Side-chain changes in a minibinder against MutT

The binder covered a surface of the Rhizobiaceae DNA mismatch repair protein MutT made up of the end of a helix, a short strand and several neighbouring loops. It was a 92-residue minibinder with three helices. All structures and effects on binding described here came from computation rather than experiment.

Target sequence: MRPNAHKVLIYATWREHLLVFDEPDFPDIDLQVPGGTMEPGESPEAAALREFAEETGLAPPTIVLPLATQDYRFTKNGRQICHRRHYFHVKLAGEQRETWLHLEMTPFSGGPPIRFRFFWLSQSEARNRLGYGMQDGLDLLQTQVARRRSAVARPSP

Starting binder sequence: GAEEELEKLLKQLKEVLNQLQEKYKELKETSLEEEKKRQKIQQEIQDLNQKIVEIVYAIWEIIKNNNPPPKFKERLQKSLKRWKELMRKRAE

Modelled complex:
């Protein structure tokens, strides 16, 4: 299977809450996590750092942790589309704003900047509200957290 | 008028971009082990980015509502390109 694009998706957590965004000018657009298309020659990790900084307006994170790579298939305008999604976790520390706006500055159509509104949801609420299959990343996050706890726990024969 | 306000906002945008550039440089030069210092610089970067969002939106509204000479939109586009480049991580 050859994907049409490679995407990165960033599940950023702060105090167990997930960073999400919507578009206040376009209420029909579903809730999302930060992400975007990888550029030619760019590693998934580099794309995750770049897209996170560009989309959120936050400083680049120190560490981005891979969760999984999975294909996401959907139909658009009668065509079958396959995106290869690279899922990442970012754990944020310190004080964070409850909400803020950032701008998508170069919409392909040449229209006005698009406003992104960022805010925090509990993971259970995010699971109910995320669109575009992005709720799958919460299962990946929970799986990886369990693996990390098992790796730290003292092994027993 | 509109053109005078655009001149003011575009100059302010350039000044904030200069400040942002300095903060990204400062973050790159700060050791990963200096956690409190890094967090302070990260907060300053977010604050500057939020100020830029406000200035850009104000410029865009004036341009939309007044249709000023094209040079103003061209200057905004140049600043937006610079802003995007600054937000990209260069720590490779």
């Amino acid at each position: 299977m050859r994907p049409n694009a490679h995407k990165v998706l960033i599940y950023a957590t702060w105090r167990e809450h997930l960073l999400v965004f919507d578009e206040p000018d376009f209420p029909d657009i579903d809730l999302q996590v930060p992400g975007g298309t990888m550029e030619p020659g760019e590693s998934p990790e580099a794309a995750a750092l770049r897209e996170f900084a560009e989309e959120t307006g936050l400083a680049p994170p120190t560490i981005v942790l891979p969760l999984a790579t999975q294909d996401y298939r959907f139909t658009k305008n009668g065509r079958q589309i396959c995106h290869r999604r690279h899922y990442f976790h970012v754990k944020l520390a310190g004080e964070q704003r409850e909400t803020w706006l950032h701008l998508e500055m170069t919409p392909f159509s040449g229209g006005p900047p698009i406003r992104f509104r960022f805010f925090w949801l509990s993971q259970s609420e995010a699971r109910n509200r995320l669109g575009y299959g992005m709720q799958d990343g919460l299962d990946l996050l929970q799986t990886q957290v369990a693996r990390r706890r098992s790796a730290v726990a003292r092994p027993s024969p | 008028g509109a053109e005078e306000e655009l001149e003011k906002l575009l100059k302010q945008l350039k000044e904030v971009l200069n400040q942002l550039q300095e903060k990204y440089k400062e973050l790159k030069e700060t050791s990963l082990e200096e956690e409190k210092k890094r967090q302070k610089i990260q907060q300053e970067i977010q604050d500057l980015n939020q100020k830029i969002v406000e200035i850009v939106y104000a410029i865009w509204e004036i341009i939309k509502n007044n249709n000023p000479p094209p040079k103003f939109k061209e200057r905004l586009q140049k600043s937006l390109k610079r802003w995007k480049e600054l937000m990209r991580k260069r720590a490779e």

Each variant was compared with the template from which it was made, meaning the best design up to that point. Residues belong to the binder unless marked as the target's.

The W60M variant was predicted to bind about as well as the starting design and was not kept. On helix 2, the tryptophan had rested against target P112 and P113, whereas methionine reached only the latter. The smaller footprint carried no evident cost in this template.

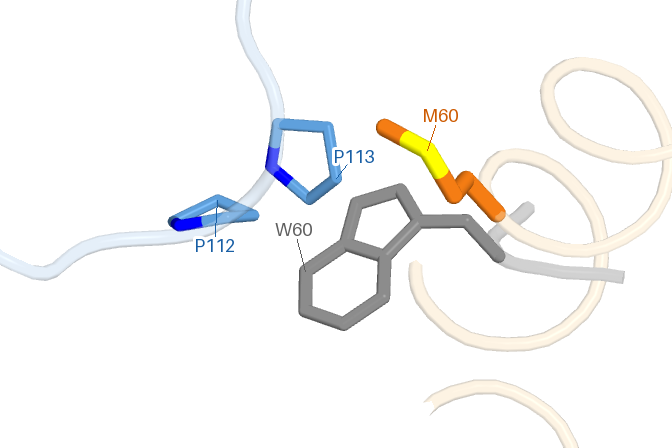
W60M beside target P112 and P113, with the old side chain gray, the new one orange and target residues blue. Here and below, any dashes link polar atoms that lie close in one sampled model; the text goes by what most predictions agree on, which may be fewer bonds.

Q42A, also on helix 2, was predicted to bind better and became the template. Glutamine had lain against target A59, which alanine only grazed, so the contacts did not explain the gain. Alanine may have helped by stabilizing the helix or by removing a polar group from a nonpolar spot.

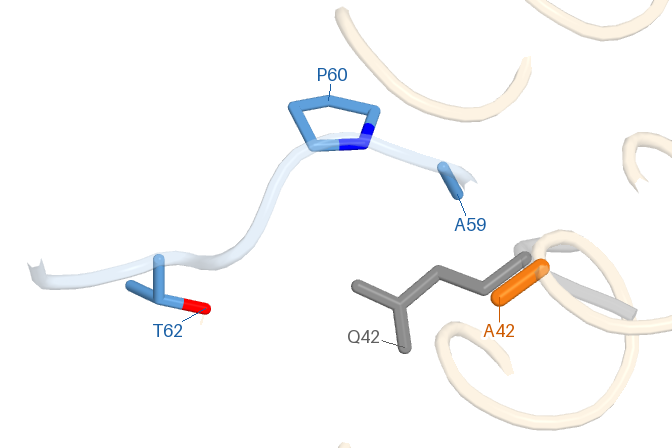
Q42A with target A59, P60 and T62.

Combining L27A, Q39I and Y57R left predicted binding about the same, and the template stood. Alanine on helix 1 gave up the leucine's contact with target P60, while I39 on helix 2 settled more closely against target A93 and G94. R57 reached target L103 but placed a positive charge near target R115, the tyrosine's former partner. Gains and losses may have cancelled.

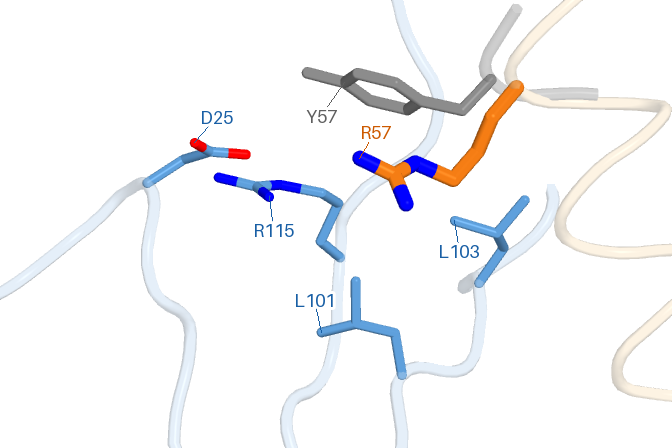
Y57R among target D25, L101, L103 and R115.

With W83F, the design was predicted to bind worse, so tryptophan stayed. This helix 3 residue had spanned target H102, L103 and M105. Phenylalanine no longer reached target L103, and contacts from L27, I45 and Q50 also lapsed. The larger ring system probably covered this stretch more fully.

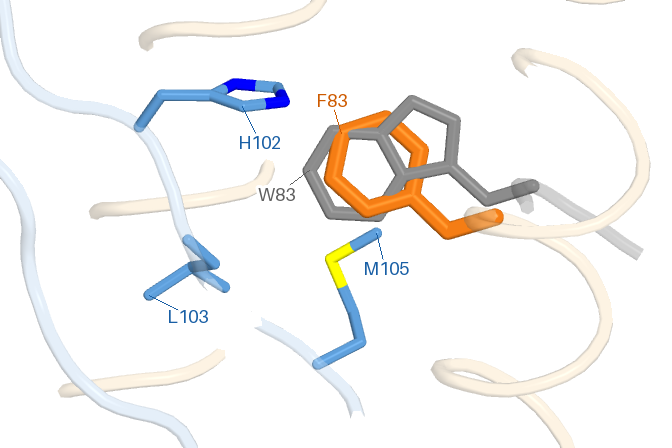
W83F facing target H102, L103 and M105.

One helical turn further on, M87N was predicted to bind far worse and was dropped. Methionine had lain against target E54, H102 and M105, but asparagine only brushed target E54 and M105. A short, polar amide was presumably a poor substitute for a flexible nonpolar chain bridging the target's helix and strand.

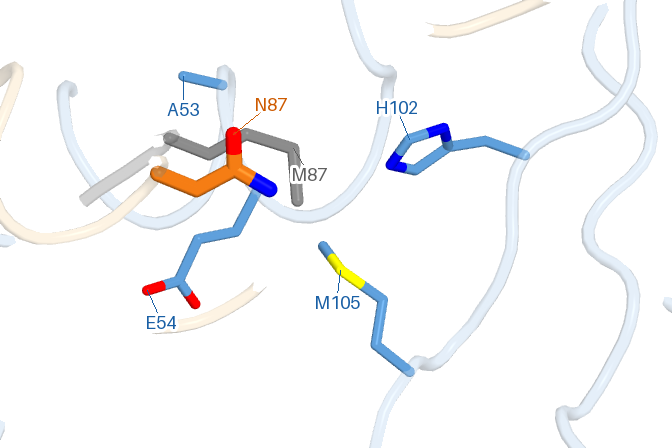
M87N with target A53, E54, H102 and M105.

N49L, Y57D and R90I together made no appreciable difference to predicted binding and were not retained. Leucine stayed against target G57 but could not form the asparagine's hydrogen bond to its backbone. D57 made a salt bridge with target R115, and I90 leaned on target P60, which arginine had scarcely reached. Contacts lost by L27, I45 and Q50 may have helped offset these additions.

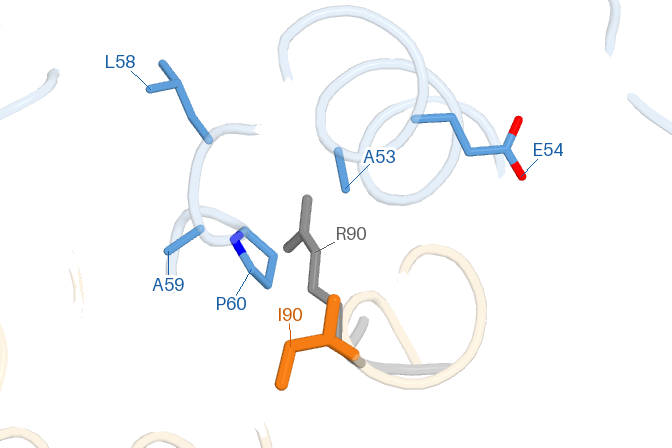
R90I near target A53, E54, L58, A59 and P60.

R90M alone was predicted to bind better and was carried forward. Near the end of helix 3, methionine turned the arginine's glancing approach to target P60 into a steady contact, plausibly because a nonpolar chain suited the proline ring. Elsewhere, W60 and L76 gained contact with target F108, and A91 with target L49, while L27, W83 and M87 gave up some contact. The benefit may therefore have involved a wider adjustment.

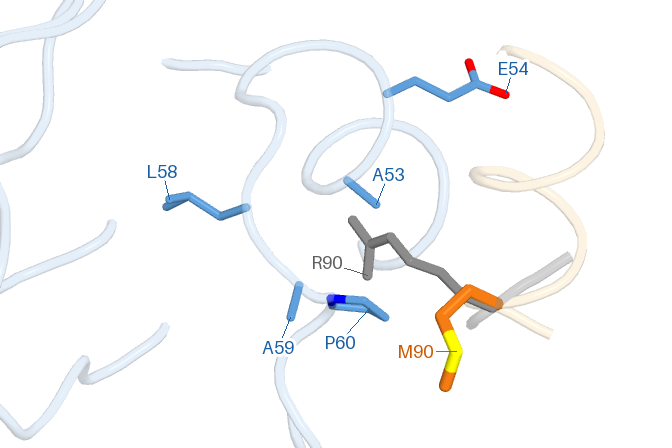
R90M near target A53, E54, L58, A59 and P60.

The variant carrying Q39R, R88M and M90Q was predicted to bind worse and was set aside. On helix 3, R88 had formed salt bridges with target E39 and E54; methionine lost these, although it still lay along target R50 and E54. Q90 remained against target P60, R39 stayed peripheral, and W60 and L76 parted from target F108. The lost charge pairing was a plausible cause, but was not isolated.

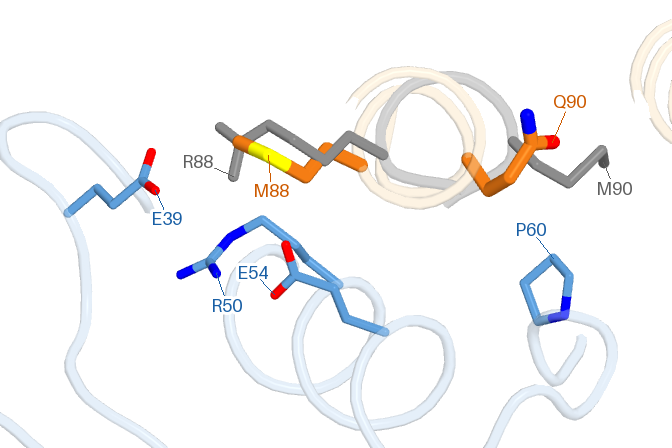
R88M and M90Q with target E39, R50, E54 and P60.

On its own, R88F gave worse predicted binding, and arginine was retained. Phenylalanine kept contact with target R50 but could not pair with target E39 or E54. Those salt bridges apparently outweighed any repulsion between R88 and target R50.

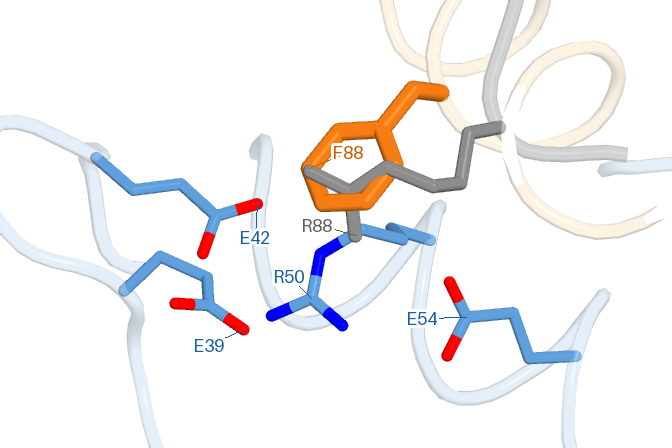
R88F among target E39, E42, R50 and E54.

Q50D, K84Y and R88K together were predicted to bind worse, leaving the template unchanged. On helix 2, D50 paired with target R97 but gave up the glutamine's contact with target W100 and its hydrogen bond to the backbone of target L101. Y84 stayed on target M105, reached target E54 and hydrogen-bonded to target E39. K88 kept the salt bridge to target E39 but lost that to target E54, and W60 and L76 left target F108. Arginine's broader charged group may have mattered, although the mutations' effects could not be separated.

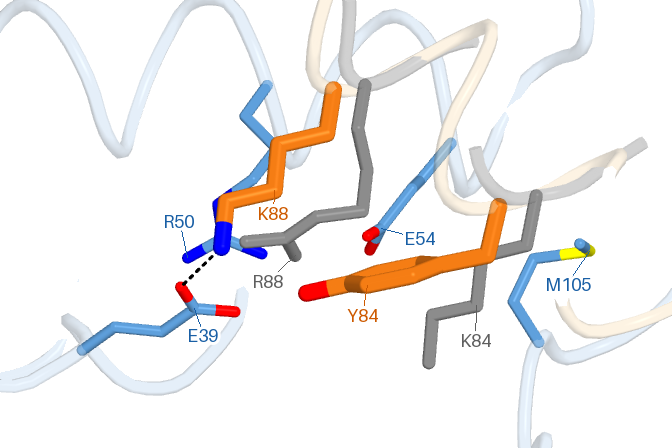
R88K and K84Y with target E39, R50, E54 and M105.

Predicted binding was essentially unchanged by Q77K, which was not adopted. The helix 3 glutamine had only skimmed target P107 and F108, and lysine skimmed just the latter, consistent with a position on the rim of the interface.

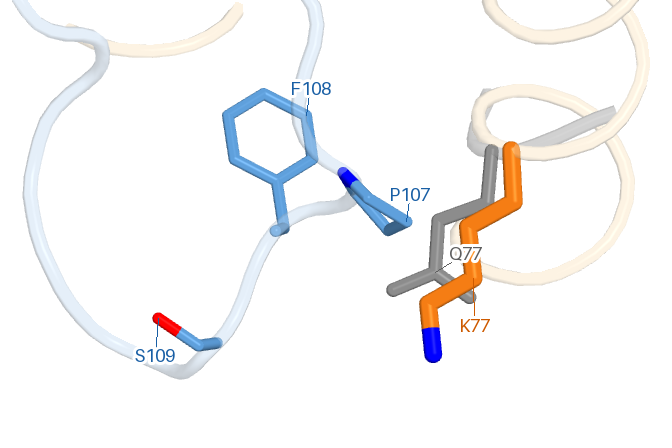
Q77K beside target P107, F108 and S109.

A variant with I45W, Q50K and L76I was predicted to bind much like the template and did not replace it. On helix 2, W45 met target A59, just as isoleucine had. K50 lost hold of target W100 and L101, and I76 on helix 3 no longer reached target F108. New contacts elsewhere, including W83 with target L103 and a hydrogen bond from K84 to target T106, may have compensated.

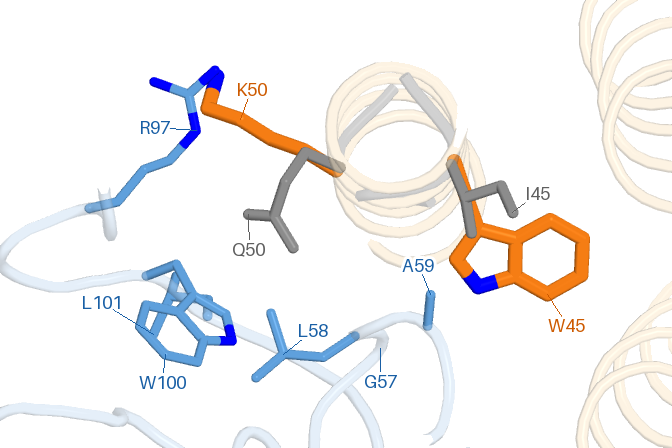
I45W and Q50K with target A59, R97, W100 and L101.

Y57L, L80P and M90A gave a variant that was predicted to bind better and became the template. L57 lay against target L103, a nonpolar match, where tyrosine had met target R115. On helix 3, P80 touched target P107 as well as the leucine's partner, target F108, and A90 still reached target P60. V56 also came against target F108, and R38 hydrogen-bonded to target T62. Proline often disrupts helices, but here it may have fitted the target loop closely. No single mutation could be credited.

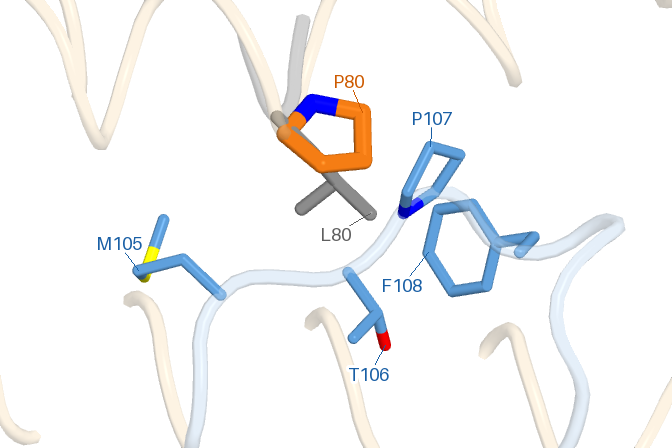
L80P alongside target M105, T106, P107 and F108.

In this template, W60L was predicted to bind worse and was rejected. Tryptophan now stretched across target F108, G111, P112 and P113, of which leucine reached only the last. V56 and I59 also lost touch with target F108. Methionine may have been tolerated earlier because W60 had not yet engaged target F108, although methionine and leucine also differ in shape.

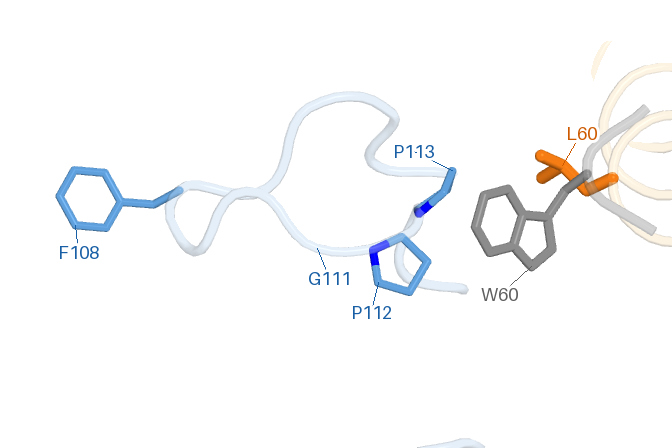
W60L with target F108, G111, P112 and P113.

L76D was predicted to bind far worse, and leucine remained. Aspartate made no lasting contact where leucine had met target F108. The binder shifted on the target, separating V56 and I59 from that ring and L27 from target P60. Since the earlier variant containing L76I had lost the same direct contact at no net cost, the likelier problem was a charge placed in a nonpolar cluster.

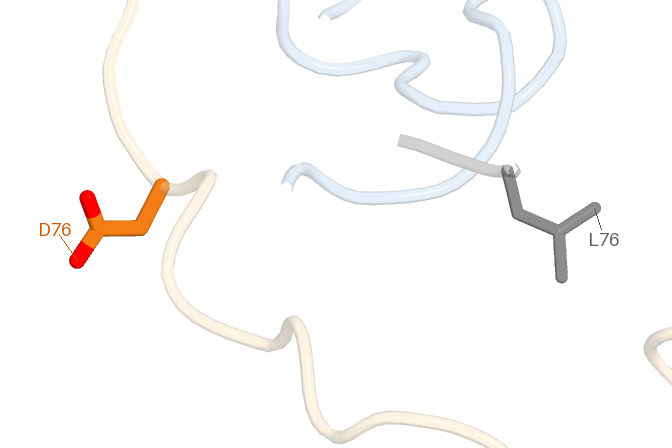
L76D, with the previous binder laid onto the variant's pose.

K84R had little effect on predicted binding and was not kept. The helix 3 lysine had rested on target M105, while arginine merely grazed target E54, suggesting that the lysine's contact contributed little.

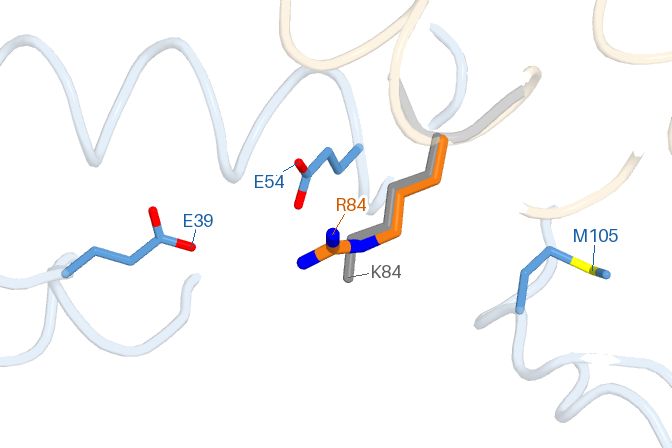
K84R near target E39, E54 and M105.

The Q46A variant was predicted to bind on a par with the template, which stayed in place. Alanine on helix 2 largely withdrew from target L58 and R97, the glutamine's partners. Meanwhile Q39 met target G94 and hydrogen-bonded to the backbone of target A93, perhaps making up the difference.

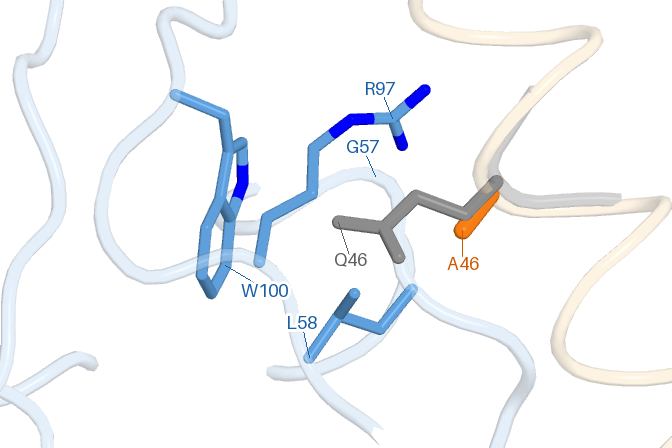
Q46A with target G57, L58, R97 and W100.

E33S left predicted binding about where it was and was not taken up. In the loop between helices 1 and 2, neither glutamate nor serine made sustained contact with the target.

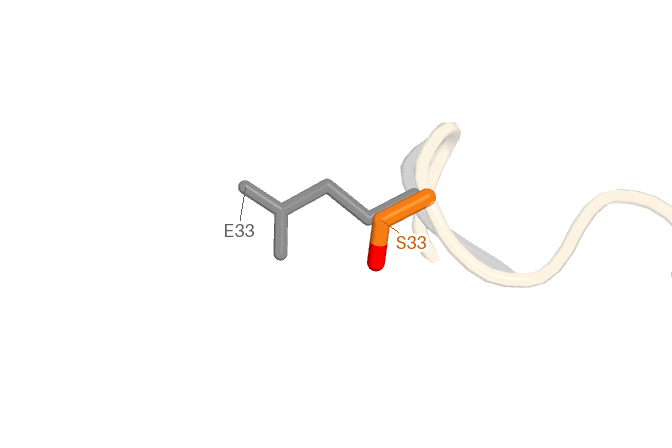
E33S in close-up.

The best design overall carried Q42A, Y57L, L80P and R90A, the last by way of methionine. It was predicted to bind far better than the starting design, and its interface was modelled with confidence.

Final binder sequence: GAEEELEKLLKQLKEVLNQLQEKYKELKETSLEEEKKRQKIAQEIQDLNQKIVEIVLAIWEIIKNNNPPPKFKERLQKSPKRWKELMRKAAE

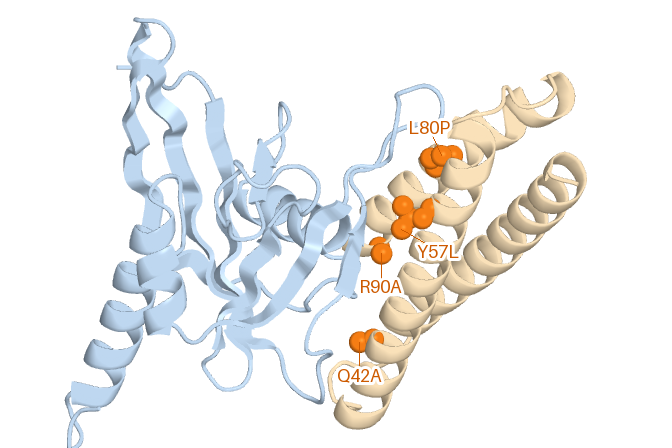
The whole final complex, with the target pale blue, the binder pale orange and side chains that differ from the start as orange spheres.

Against this target, the predictions favored a largely nonpolar face on helices 2 and 3. Its main supports were tryptophan at 83 over target H102, L103 and M105, a long nonpolar chain at 87, and W60 and L76 around target F108. Arginine at 88, paired with target E39 and E54, supplied a charged anchor. The predictions also favored alanine at 42, methionine over arginine at 90 beside target P60, and then L57, P80 and A90 as a set, while positions 33, 46, 77 and 84 tolerated the single mutations tried. They argued against a smaller ring at 83, leucine at 60 once the cluster around target F108 had formed, and replacing R88, and most strongly against a short polar residue at 87 or a negative charge at 76.